# Substitutions in an antibody Fv against an ArsR family regulator

The starting design was an antibody Fv modelled against a bacterial transcriptional regulator of the ArsR family.

Target sequence: MDAQHDNDFYREGAAKAAQWLRALANEHRLLVLCLLLEADEMSVGELQARIALSQSALSQHLARMREEGLIAFRREAQTLYYRIEHPEVARLMATLKTLFCPDKPPEETA

Starting design: VH: QVQLQQSGPELEKPGASVKISCKASGYTFTGHFMNWVKQSHGKSLEWIGLIFPKSGRTSYNQKFRGKATLTVDKSSSTAYMDLLSLTSEDSAVYFCARMRLYPFAIDYWGSGTPVTVSS VL: DIELTQSPAIMSASPGEKVTMTCSASSSVNFLHWYQQKSGTSPKRWIYDASKLSSGVPGRFSGSGSGNSYSLTISSVEAEDDATYYCQQSDYYNSTFGSGTKVEIK

Modelled complex:
């Protein structure tokens, strides 16, 4: 491959990486991902029980992470169940959890 | 319920190829790794490789590169393994096995497909 | 490549005995799991992430360890525990199985 082709390849990768890092750079979104990592999938109600956010604020974070391809959902009747969709996101979150989180999810009940 | 239904026993000659199927049901096929594992004569388990069905991305045990090829058909929720250039050393039971994205443990196994390679 | 050495290869135990088997890795691993396989059947996930019991696994089973040294303990064996136990390491897109410990219940 010539030098121009290699440069275009790296530029596309950097843009994608920056896109993901921007989506991850929020403590509420990181907490959602940490919870989903442990539970495989969770409903909005289950997430809201664990996160001190209004339903509308949580929904906005979920929508942003979904738009960026970090999470997906399935519908069962009137309930949406979210999950981490991308294996590399799971790998990144596992690394962050090892570095910065305790052995169990934070309990933000009060 | 999660089920992994594998194709039936294969009897092949040396030098032939075989394609084993693993039809998944009861879960989101595209959201979990599918592993393949070899077990000779009820002995130890050997990891062959895995595929992530959504992307088709694969990873192989180096021992099986050139021997095994993993593919999926997302529309039928079916994973496949092709074994090439069969020898008697390929005689074994082959399992498909689902793996969660975290903590990367296999949680469901197929029933296994016996492959016998004879002269 | 990471090698997993399980010890012992075979052990016999009488009902009520405590048994411990080990899984040693050639280098530190991030995720270590255990599977139970009875003769003629598929393996089952038994213990995952070193110490977490799968659903339906009796409380007499426990797992421990970190880094390159792991163990599975049965506090008081029962006849139904007659099986081969395999450890597995996972490094995301790479995996290795141990050679197994066969537990024979007298």
């Amino acid at each position: 491959m010539d030098a121009q082709h290699d440069n275009d390849f790296y530029r596309e990768g950097a843009a994608k990486a920056a896109q993901w890092l921007r989506a991850l750079a929020n403590e509420h979104r990181l907490l959602v991902l940490c919870l989903l990592l442990e539970a495989d999938e969770m409903s909005v109600g289950e997430l809201q029980a664990r996160i001190a956010l209004s339903q509308s604020a949580l929904s906005q974070h979920l929508a942003r992470m979904r738009e960026e391809g970090l999470i997906a959902f399935r519908r069962e009747a009137q309930t949406l169940y979210y999950r981490i969709e991308h294996p590399e996101v799971a790998r990144l979150m596992a690394t962050l959890k090892t570095l910065f989180c305790p052995d169990k999810p934070p309990e933000e009940t009060a | 319920q999660v089920q992994l239904q594998q194709s039936g026993p294969e009897l092949e000659k040396p030098g032939a190829s075989v394609k084993i199927s693993c039809k998944a049901s009861g879960y989101t096929f595209t959201g979990h790794f599918m592993n393949w594992v070899k077990q000779s004569h009820g002995k130890s388990l050997e990891w062959i490789g895995l595929i992530f069905p959504k992307s088709g991305r694969t990873s192989y045990n180096q021992k099986f590169r050139g021997k095994a090829t993993l593919t999926v058909d997302k529309s039928s929720s079916t994973a496949y393994m092709d074994l090439l250039s069969l020898t008697s050393e390929d005689s074994a039971v082959y399992f498909c096995a689902r793996m969660r994205l975290y903590p990367f443990a296999i949680d469901y196994w197929g029933s296994g497909t016996p492959v016998t390679v004879s002269s | 490549d990471i090698e997993l050495t399980q010890s012992p290869a075979i052990m016999s135990a009488s009902p009520g005995e405590k048994v411990t088997m080990t899984c040693s890795a050639s280098s530190s691993v991030n995720f270590l799991h255990w599977y139970q396989q009875k003769s003629g059947t598929s393996p089952k996930r038994w213990i995952y992430d070193a110490s977490k019991l799968s659903s339906g696994v009796p409380g007499r089973f426990s797992g421990s360890g970190s880094g390159n040294s792991y163990s599975l303990t049965i506090s008081s064996v029962e006849a139904e525990d007659d099986a081969t136990y395999y450890c597995q390491q996972s490094d995301y897109y790479n995996s290795t199985f141990g050679s197994g410990t066969k537990v024979e219940i007298k």

Residues are numbered sequentially along each chain, not by an antibody scheme. All structures and outcomes here are model predictions, untested by experiment.

The Fv sat over a target helix carrying P87, E88, A90, R91 and A94. Heavy F33, F52 and L101 and light Y92 gathered around target P87, while heavy Y102 lay against target L37, E38 and A94. Heavy K54 and R57 formed salt bridges with target E85 and E88, respectively, and light Y93 hydrogen-bonded to E88. Heavy R100 rested on target D40, and the heavy G31 backbone hydrogen-bonded to target R83.

Each variant was made from the working design, the best one so far, and compared with it.

## 1. Heavy F52D and Y102W

Heavy F52 in CDR-H2 packed on target P87, and heavy Y102 in CDR-H3 on target L37, E38 and A94. Introducing F52D and Y102W sharply lowered predicted affinity, and both were dropped.

The variant could not be placed reliably on the target. Aspartate may have been unwelcome near target E85 and E88, or tryptophan too bulky; the effects could not be separated.

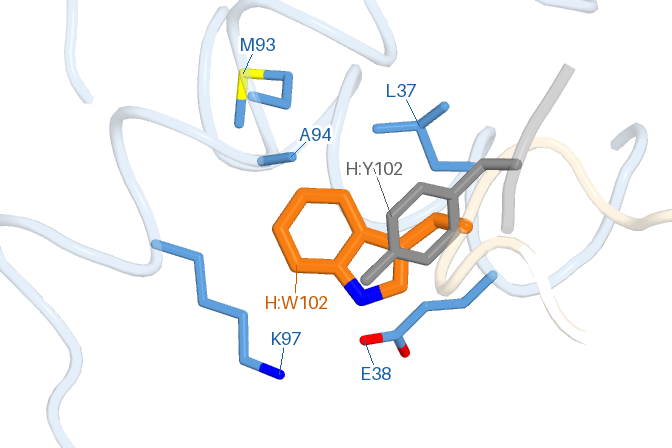
Heavy Y102W with target L37, E38, M93, A94 and K97; close-ups show the old side chain gray, the new one orange and target residues blue. Only one of the repeated predictions is pictured each time, with dashes for its possible hydrogen bonds; the description keeps to bonds found in a majority of the models.

## 2. Heavy K54G

Heavy K54 in CDR-H2 lay against target E85 and formed a salt bridge with it. Compared with the working design, the K54G variant showed a gain in predicted affinity and replaced it.

Glycine made no lasting target contact, so the contacts did not explain the gain. Exposed salt bridges often contribute little, and glycine may have eased the loop's turn.

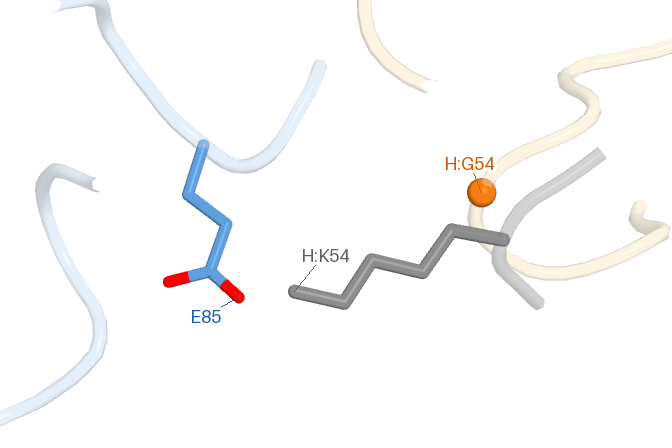
Heavy K54G beside target E85.

## 3. Heavy T30F and light Y93T

Heavy T30 in CDR-H1 grazed target R83, and light Y93 in CDR-L3 now only brushed target P87 and E88. With T30F and Y93T in place, the binder was predicted to underperform the working design, and neither was kept.

Heavy F30 found no steady partner, and light T93 just reached target R91. Heavy R100 gained a salt bridge with target D40 and heavy L101 met target I84, evidently without compensating. Either substitution could have been responsible.

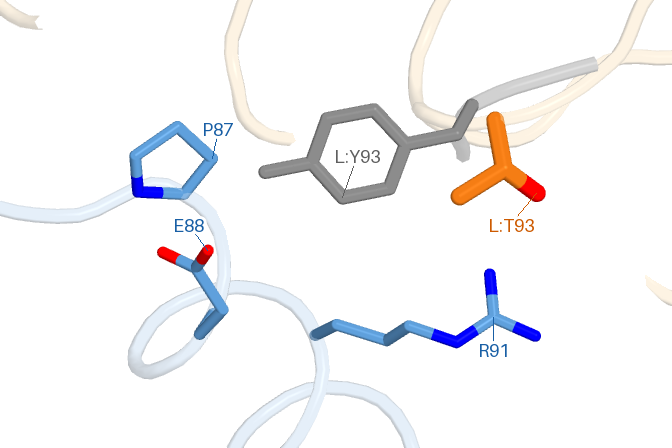
Light Y93T with target P87, E88 and R91.

## 4. Heavy Y102R

Y102R replaced the heavy-chain ring lying on target L37, E38 and A94. Binding was predicted to be much poorer, so the tyrosine stayed.

No dependable pose emerged. Although target E38 offered an opposite charge, leucine and alanine present a nonpolar surface that probably suited a ring better.

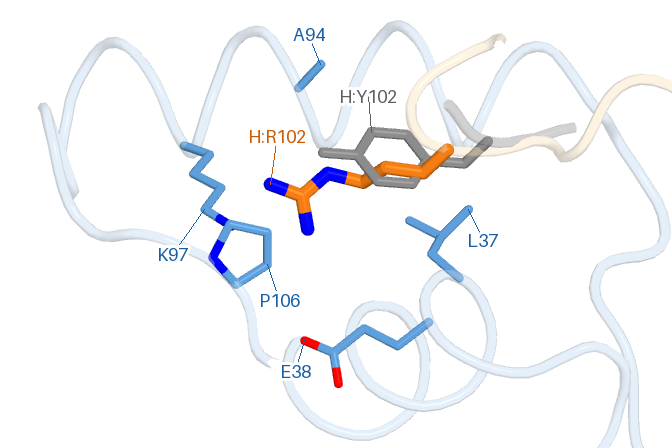
Heavy Y102R with target L37, E38, A94, K97 and P106.

## 5. Heavy F52V

The binder was altered by F52V, at a heavy-chain position that packed on target P87. Its predicted grip was greatly loosened, and the substitution was discarded.

The binding mode became uncertain. Valine is hydrophobic but short, and lacks the flat aromatic face that stacks well on proline. Losing that face could also account for the variant containing heavy F52D.

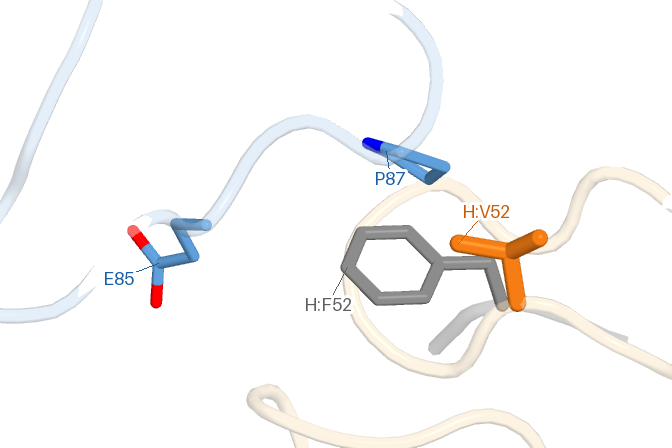
Heavy F52V with target E85 and P87.

## 6. Heavy F33P and R100W

Heavy F33 in CDR-H1 packed on target P87. Heavy R100 in CDR-H3 rested on target D40 and hydrogen-bonded to the target E38 backbone. Introducing F33P and R100W greatly lowered predicted affinity, and neither was carried forward.

The complex had no convincing pose. Proline removed a ring and constrained the backbone, while tryptophan removed a positive charge beside an acidic loop. Either could have been damaging.

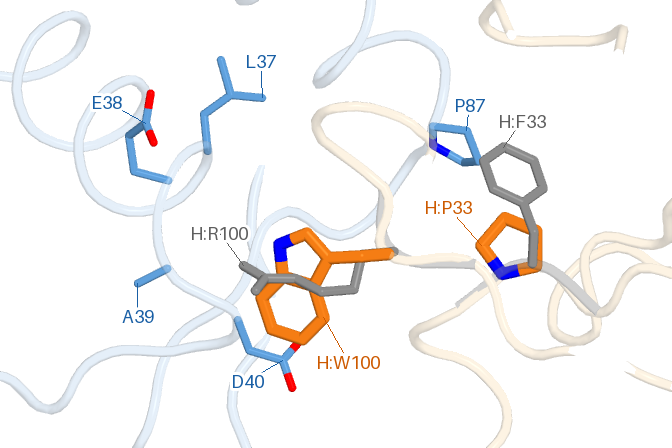
Heavy R100W and F33P, laid onto the earlier pose, with target L37, E38, A39, D40 and P87.

## 7. Heavy L101M

Heavy L101 in CDR-H3 sat against target P87 and A90. Relative to the working design, the L101M variant gained predicted affinity, and it became the new working design.

Methionine kept both contacts and added target H86. Its longer, unbranched side chain probably followed this surface more closely while staying nonpolar.

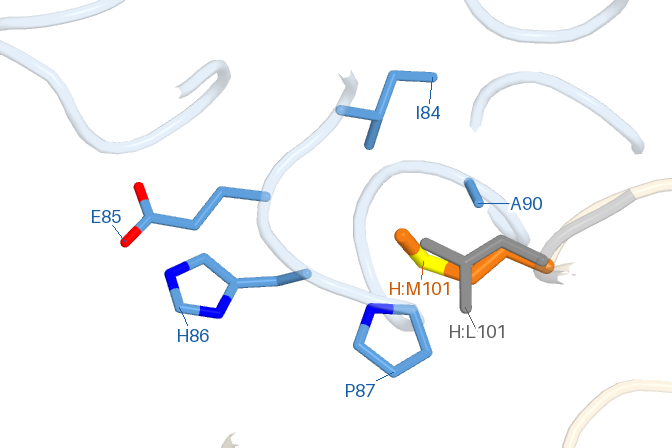
Heavy L101M with target I84, E85, H86, P87 and A90.

## 8. Heavy I106L

Heavy I106 in CDR-H3 had no steady target contact. With I106L in place, the binder fell behind the working design in predicted binding, so isoleucine remained.

Leucine also stayed clear of the target. A like-charge approach between light D49 and target D103 disappeared, which should have helped, so the contacts did not explain the loss. Isoleucine may have supported the loop's shape.

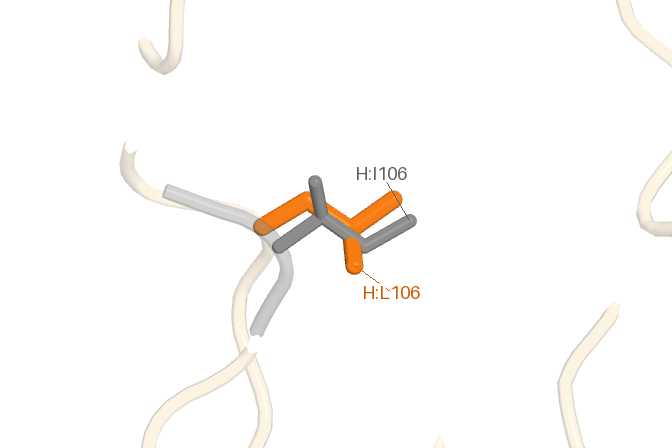
Heavy I106L, with no target residue close enough to be drawn.

## 9. Heavy Y102K

Y102K replaced the heavy-chain tyrosine, which now packed on target L37 and A94. Binding was expected to be far poorer, and the working design was unchanged.

As with arginine, no reliable pose was found. A flexible, charged side chain seemed a poor substitute for a ring on this nonpolar patch.

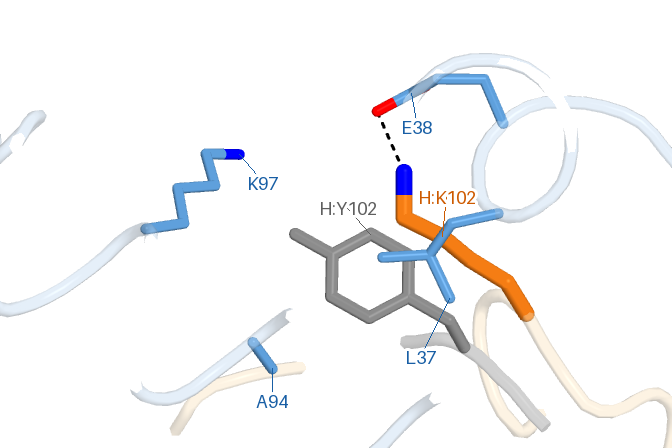
Heavy Y102K with target L37, E38, A94 and K97.

## 10. Heavy F33Y and light Y92H

Heavy F33 packed on target P87, while light Y92 in CDR-L3 covered target P87, E88 and R91 and hydrogen-bonded to E88. The binder was altered by F33Y and Y92H. Its modelled grip was much loosened, and both were dropped.

Heavy Y33 still met target P87, but light H92 only grazed target R91. Light Y93 settled against R91, and heavy M101 lost target H86. The smaller histidine's lost contacts offered a plausible cause, though the hydroxyl added at heavy 33 could also have mattered.

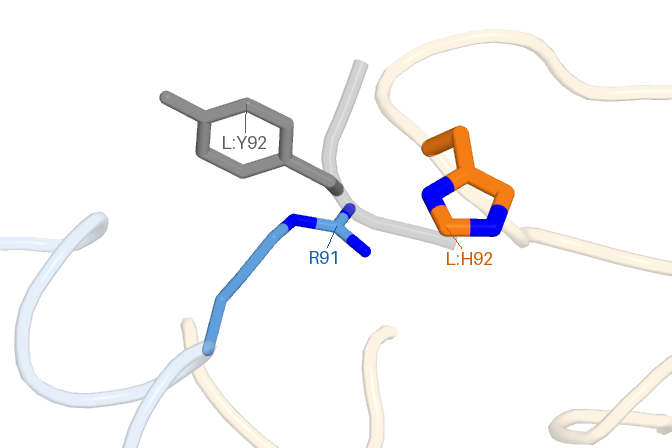
Light Y92H beside target R91, with the old binder laid onto the new pose.

## 11. Heavy F33M

Heavy F33, the ring against target P87, was changed alone. Introducing F33M lowered predicted affinity by a wide margin, so phenylalanine was retained.

The variant had no well-defined placement. Methionine preserved hydrophobicity, suggesting that the position also needed phenylalanine's rigid, flat shape.

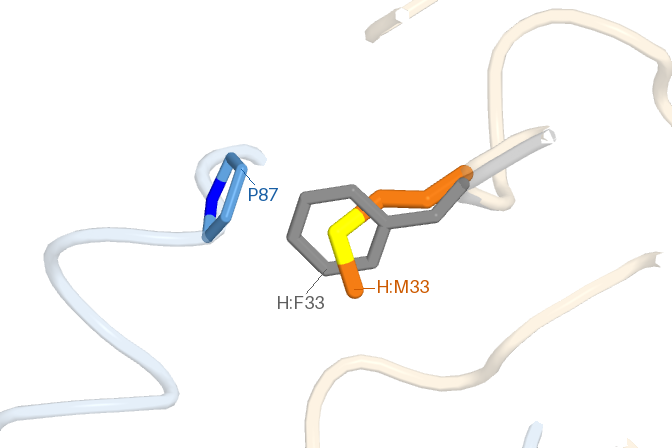
Heavy F33M, laid onto the earlier pose, beside target P87.

## 12. Heavy R100H

Heavy R100 lay on target D40 and hydrogen-bonded to the backbone of target E38 and A39. Compared with the working design, the R100H variant lost predicted affinity and was set aside.

Histidine packed on target D40 and hydrogen-bonded to it, but the backbone bonds were gone. Arginine's reach and positive charge probably suited this acidic loop better.

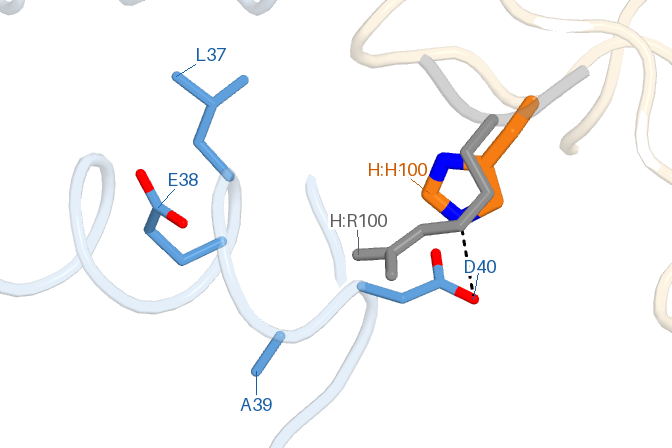
Heavy R100H with target L37, E38, A39 and D40.

## 13. Light F31Y

Light F31 in CDR-L1 brushed target A94. With F31Y in place, the binder roughly matched the working design in predicted binding, and the substitution was not adopted.

Tyrosine skimmed target A94 and T98. Such glancing contact apparently gave the hydroxyl little to do.

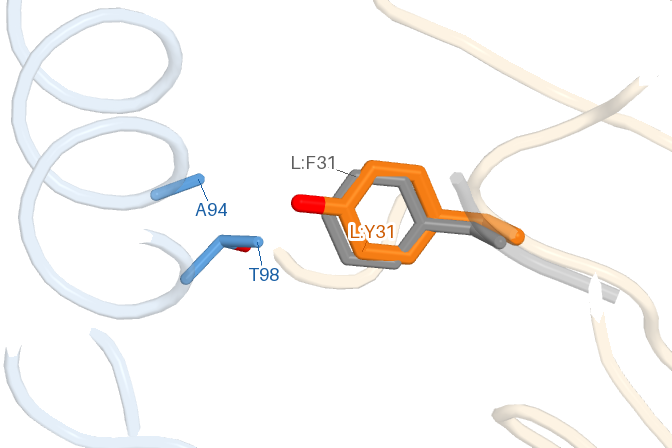
Light F31Y with target A94 and T98.

## 14. Heavy F104L and light N94D

Heavy F104 in CDR-H3 packed on target R91, whereas light N94 in CDR-L3 had no steady target contact. With F104L and N94D made, binding was predicted to be better, and both entered the working design.

Neither new residue held a target contact. Instead, light Y92 left target E88 and gained packing on target A90, while light Y93 took over the hydrogen bond to E88. The benefit may have come from this resettling of CDR-L3, but could not be assigned to either substitution.

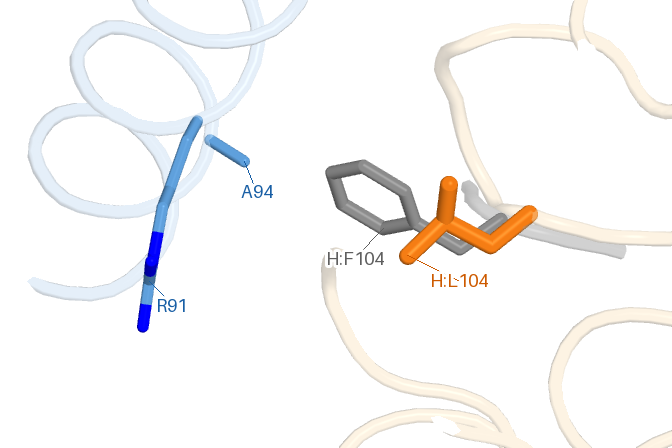
Heavy F104L with target R91 and A94.

## 15. Heavy H32P and F33P

In CDR-H1, heavy H32 packed on and hydrogen-bonded to target D40, and heavy F33 lay on target P87. The binder was altered by H32P and F33P. Its predicted hold weakened severely, and the pair was discarded.

Neither proline engaged the target, and the pose shifted. Heavy M101 lost a contact with target I84, though heavy R100 gained a salt bridge with target D40. Consecutive prolines probably distorted the loop as well as removing its contacting side chains.

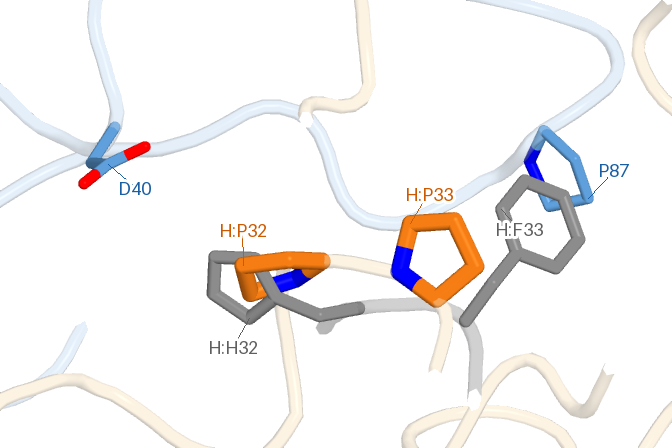
Heavy H32P and F33P with target D40 and P87.

## 16. Light K52R

Light K52 in CDR-L2 made slight contact with target D103. Introducing K52R left predicted affinity about the same, and lysine was kept.

Arginine formed a salt bridge with target E38. At this probably exposed edge, the cost of displacing water may have cancelled the attraction.

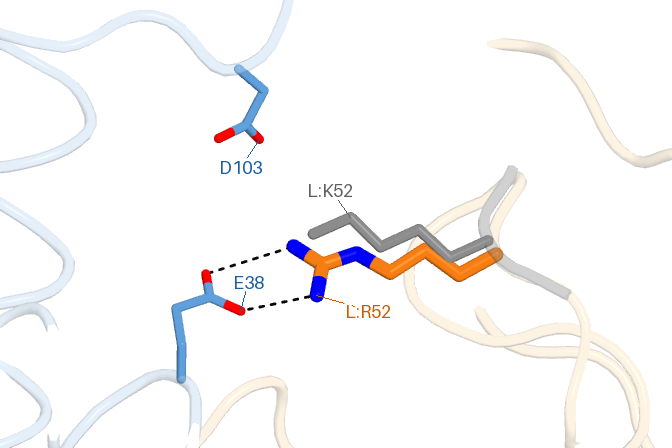
Light K52R with target E38 and D103.

## 17. Light Y92N

Light Y92 now packed on target A90 and R91. Against the working design, the Y92N variant showed a loss of predicted affinity and was not carried forward.

Asparagine hydrogen-bonded to target R91, while light Y93 gained a hydrogen bond to the target P87 backbone and packing on target E88. These apparently did not replace tyrosine's broad contact with the helix, a reading that also fitted the variant containing light Y92H.

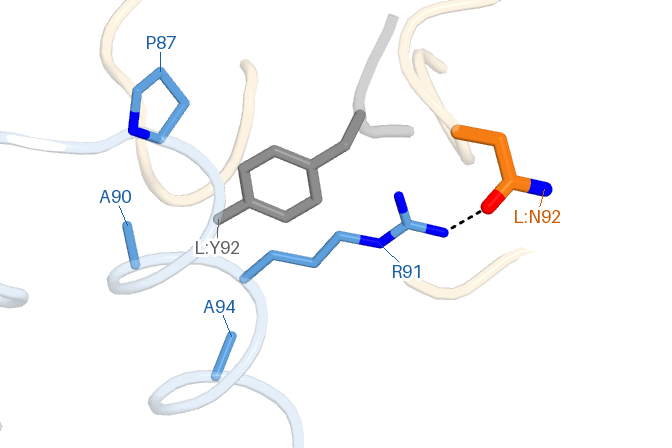
Light Y92N with target P87, A90, R91 and A94.

## The final design

The best design was variant 14, carrying heavy K54G, L101M and F104L and light N94D. It was predicted to bind far better than the start, with a confidently modelled interface.

Final design: VH: QVQLQQSGPELEKPGASVKISCKASGYTFTGHFMNWVKQSHGKSLEWIGLIFPGSGRTSYNQKFRGKATLTVDKSSSTAYMDLLSLTSEDSAVYFCARMRMYPLAIDYWGSGTPVTVSS VL: DIELTQSPAIMSASPGEKVTMTCSASSSVNFLHWYQQKSGTSPKRWIYDASKLSSGVPGRFSGSGSGNSYSLTISSVEAEDDATYYCQQSDYYDSTFGSGTKVEIK

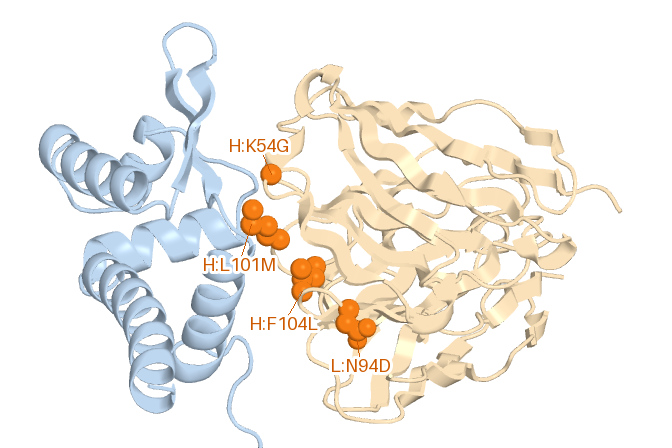
The final complex, with the target pale blue, the binder pale orange and side chains that differ from the start as orange spheres.

## What the target wants from a binder

The predictions favored close nonpolar packing around target P87: phenylalanines at heavy 33 and 52, and methionine at heavy 101 reaching across target I84, H86, P87 and A90. They also favored tyrosine at heavy 102 on target L37 and A94, and at light 92 on target A90 and R91.

Around that core, arginine was preferred at heavy 100, where it reached the target E38 backbone and D40. The final model also paired heavy H32 with target D40, and heavy R57 and light Y93 with target E88, though none of these was varied alone. Glycine at heavy 54, isoleucine at heavy 106 and the pairing of heavy L104 with light D94 were favored without direct contact.

The predictions argued against replacing the core rings with smaller, flexible or charged side chains, and against the proline-containing CDR-H1 variants. Extra salt bridges were no dependable route to higher predicted affinity; preserving the aromatic core and refining the fit beside it was the better-supported approach.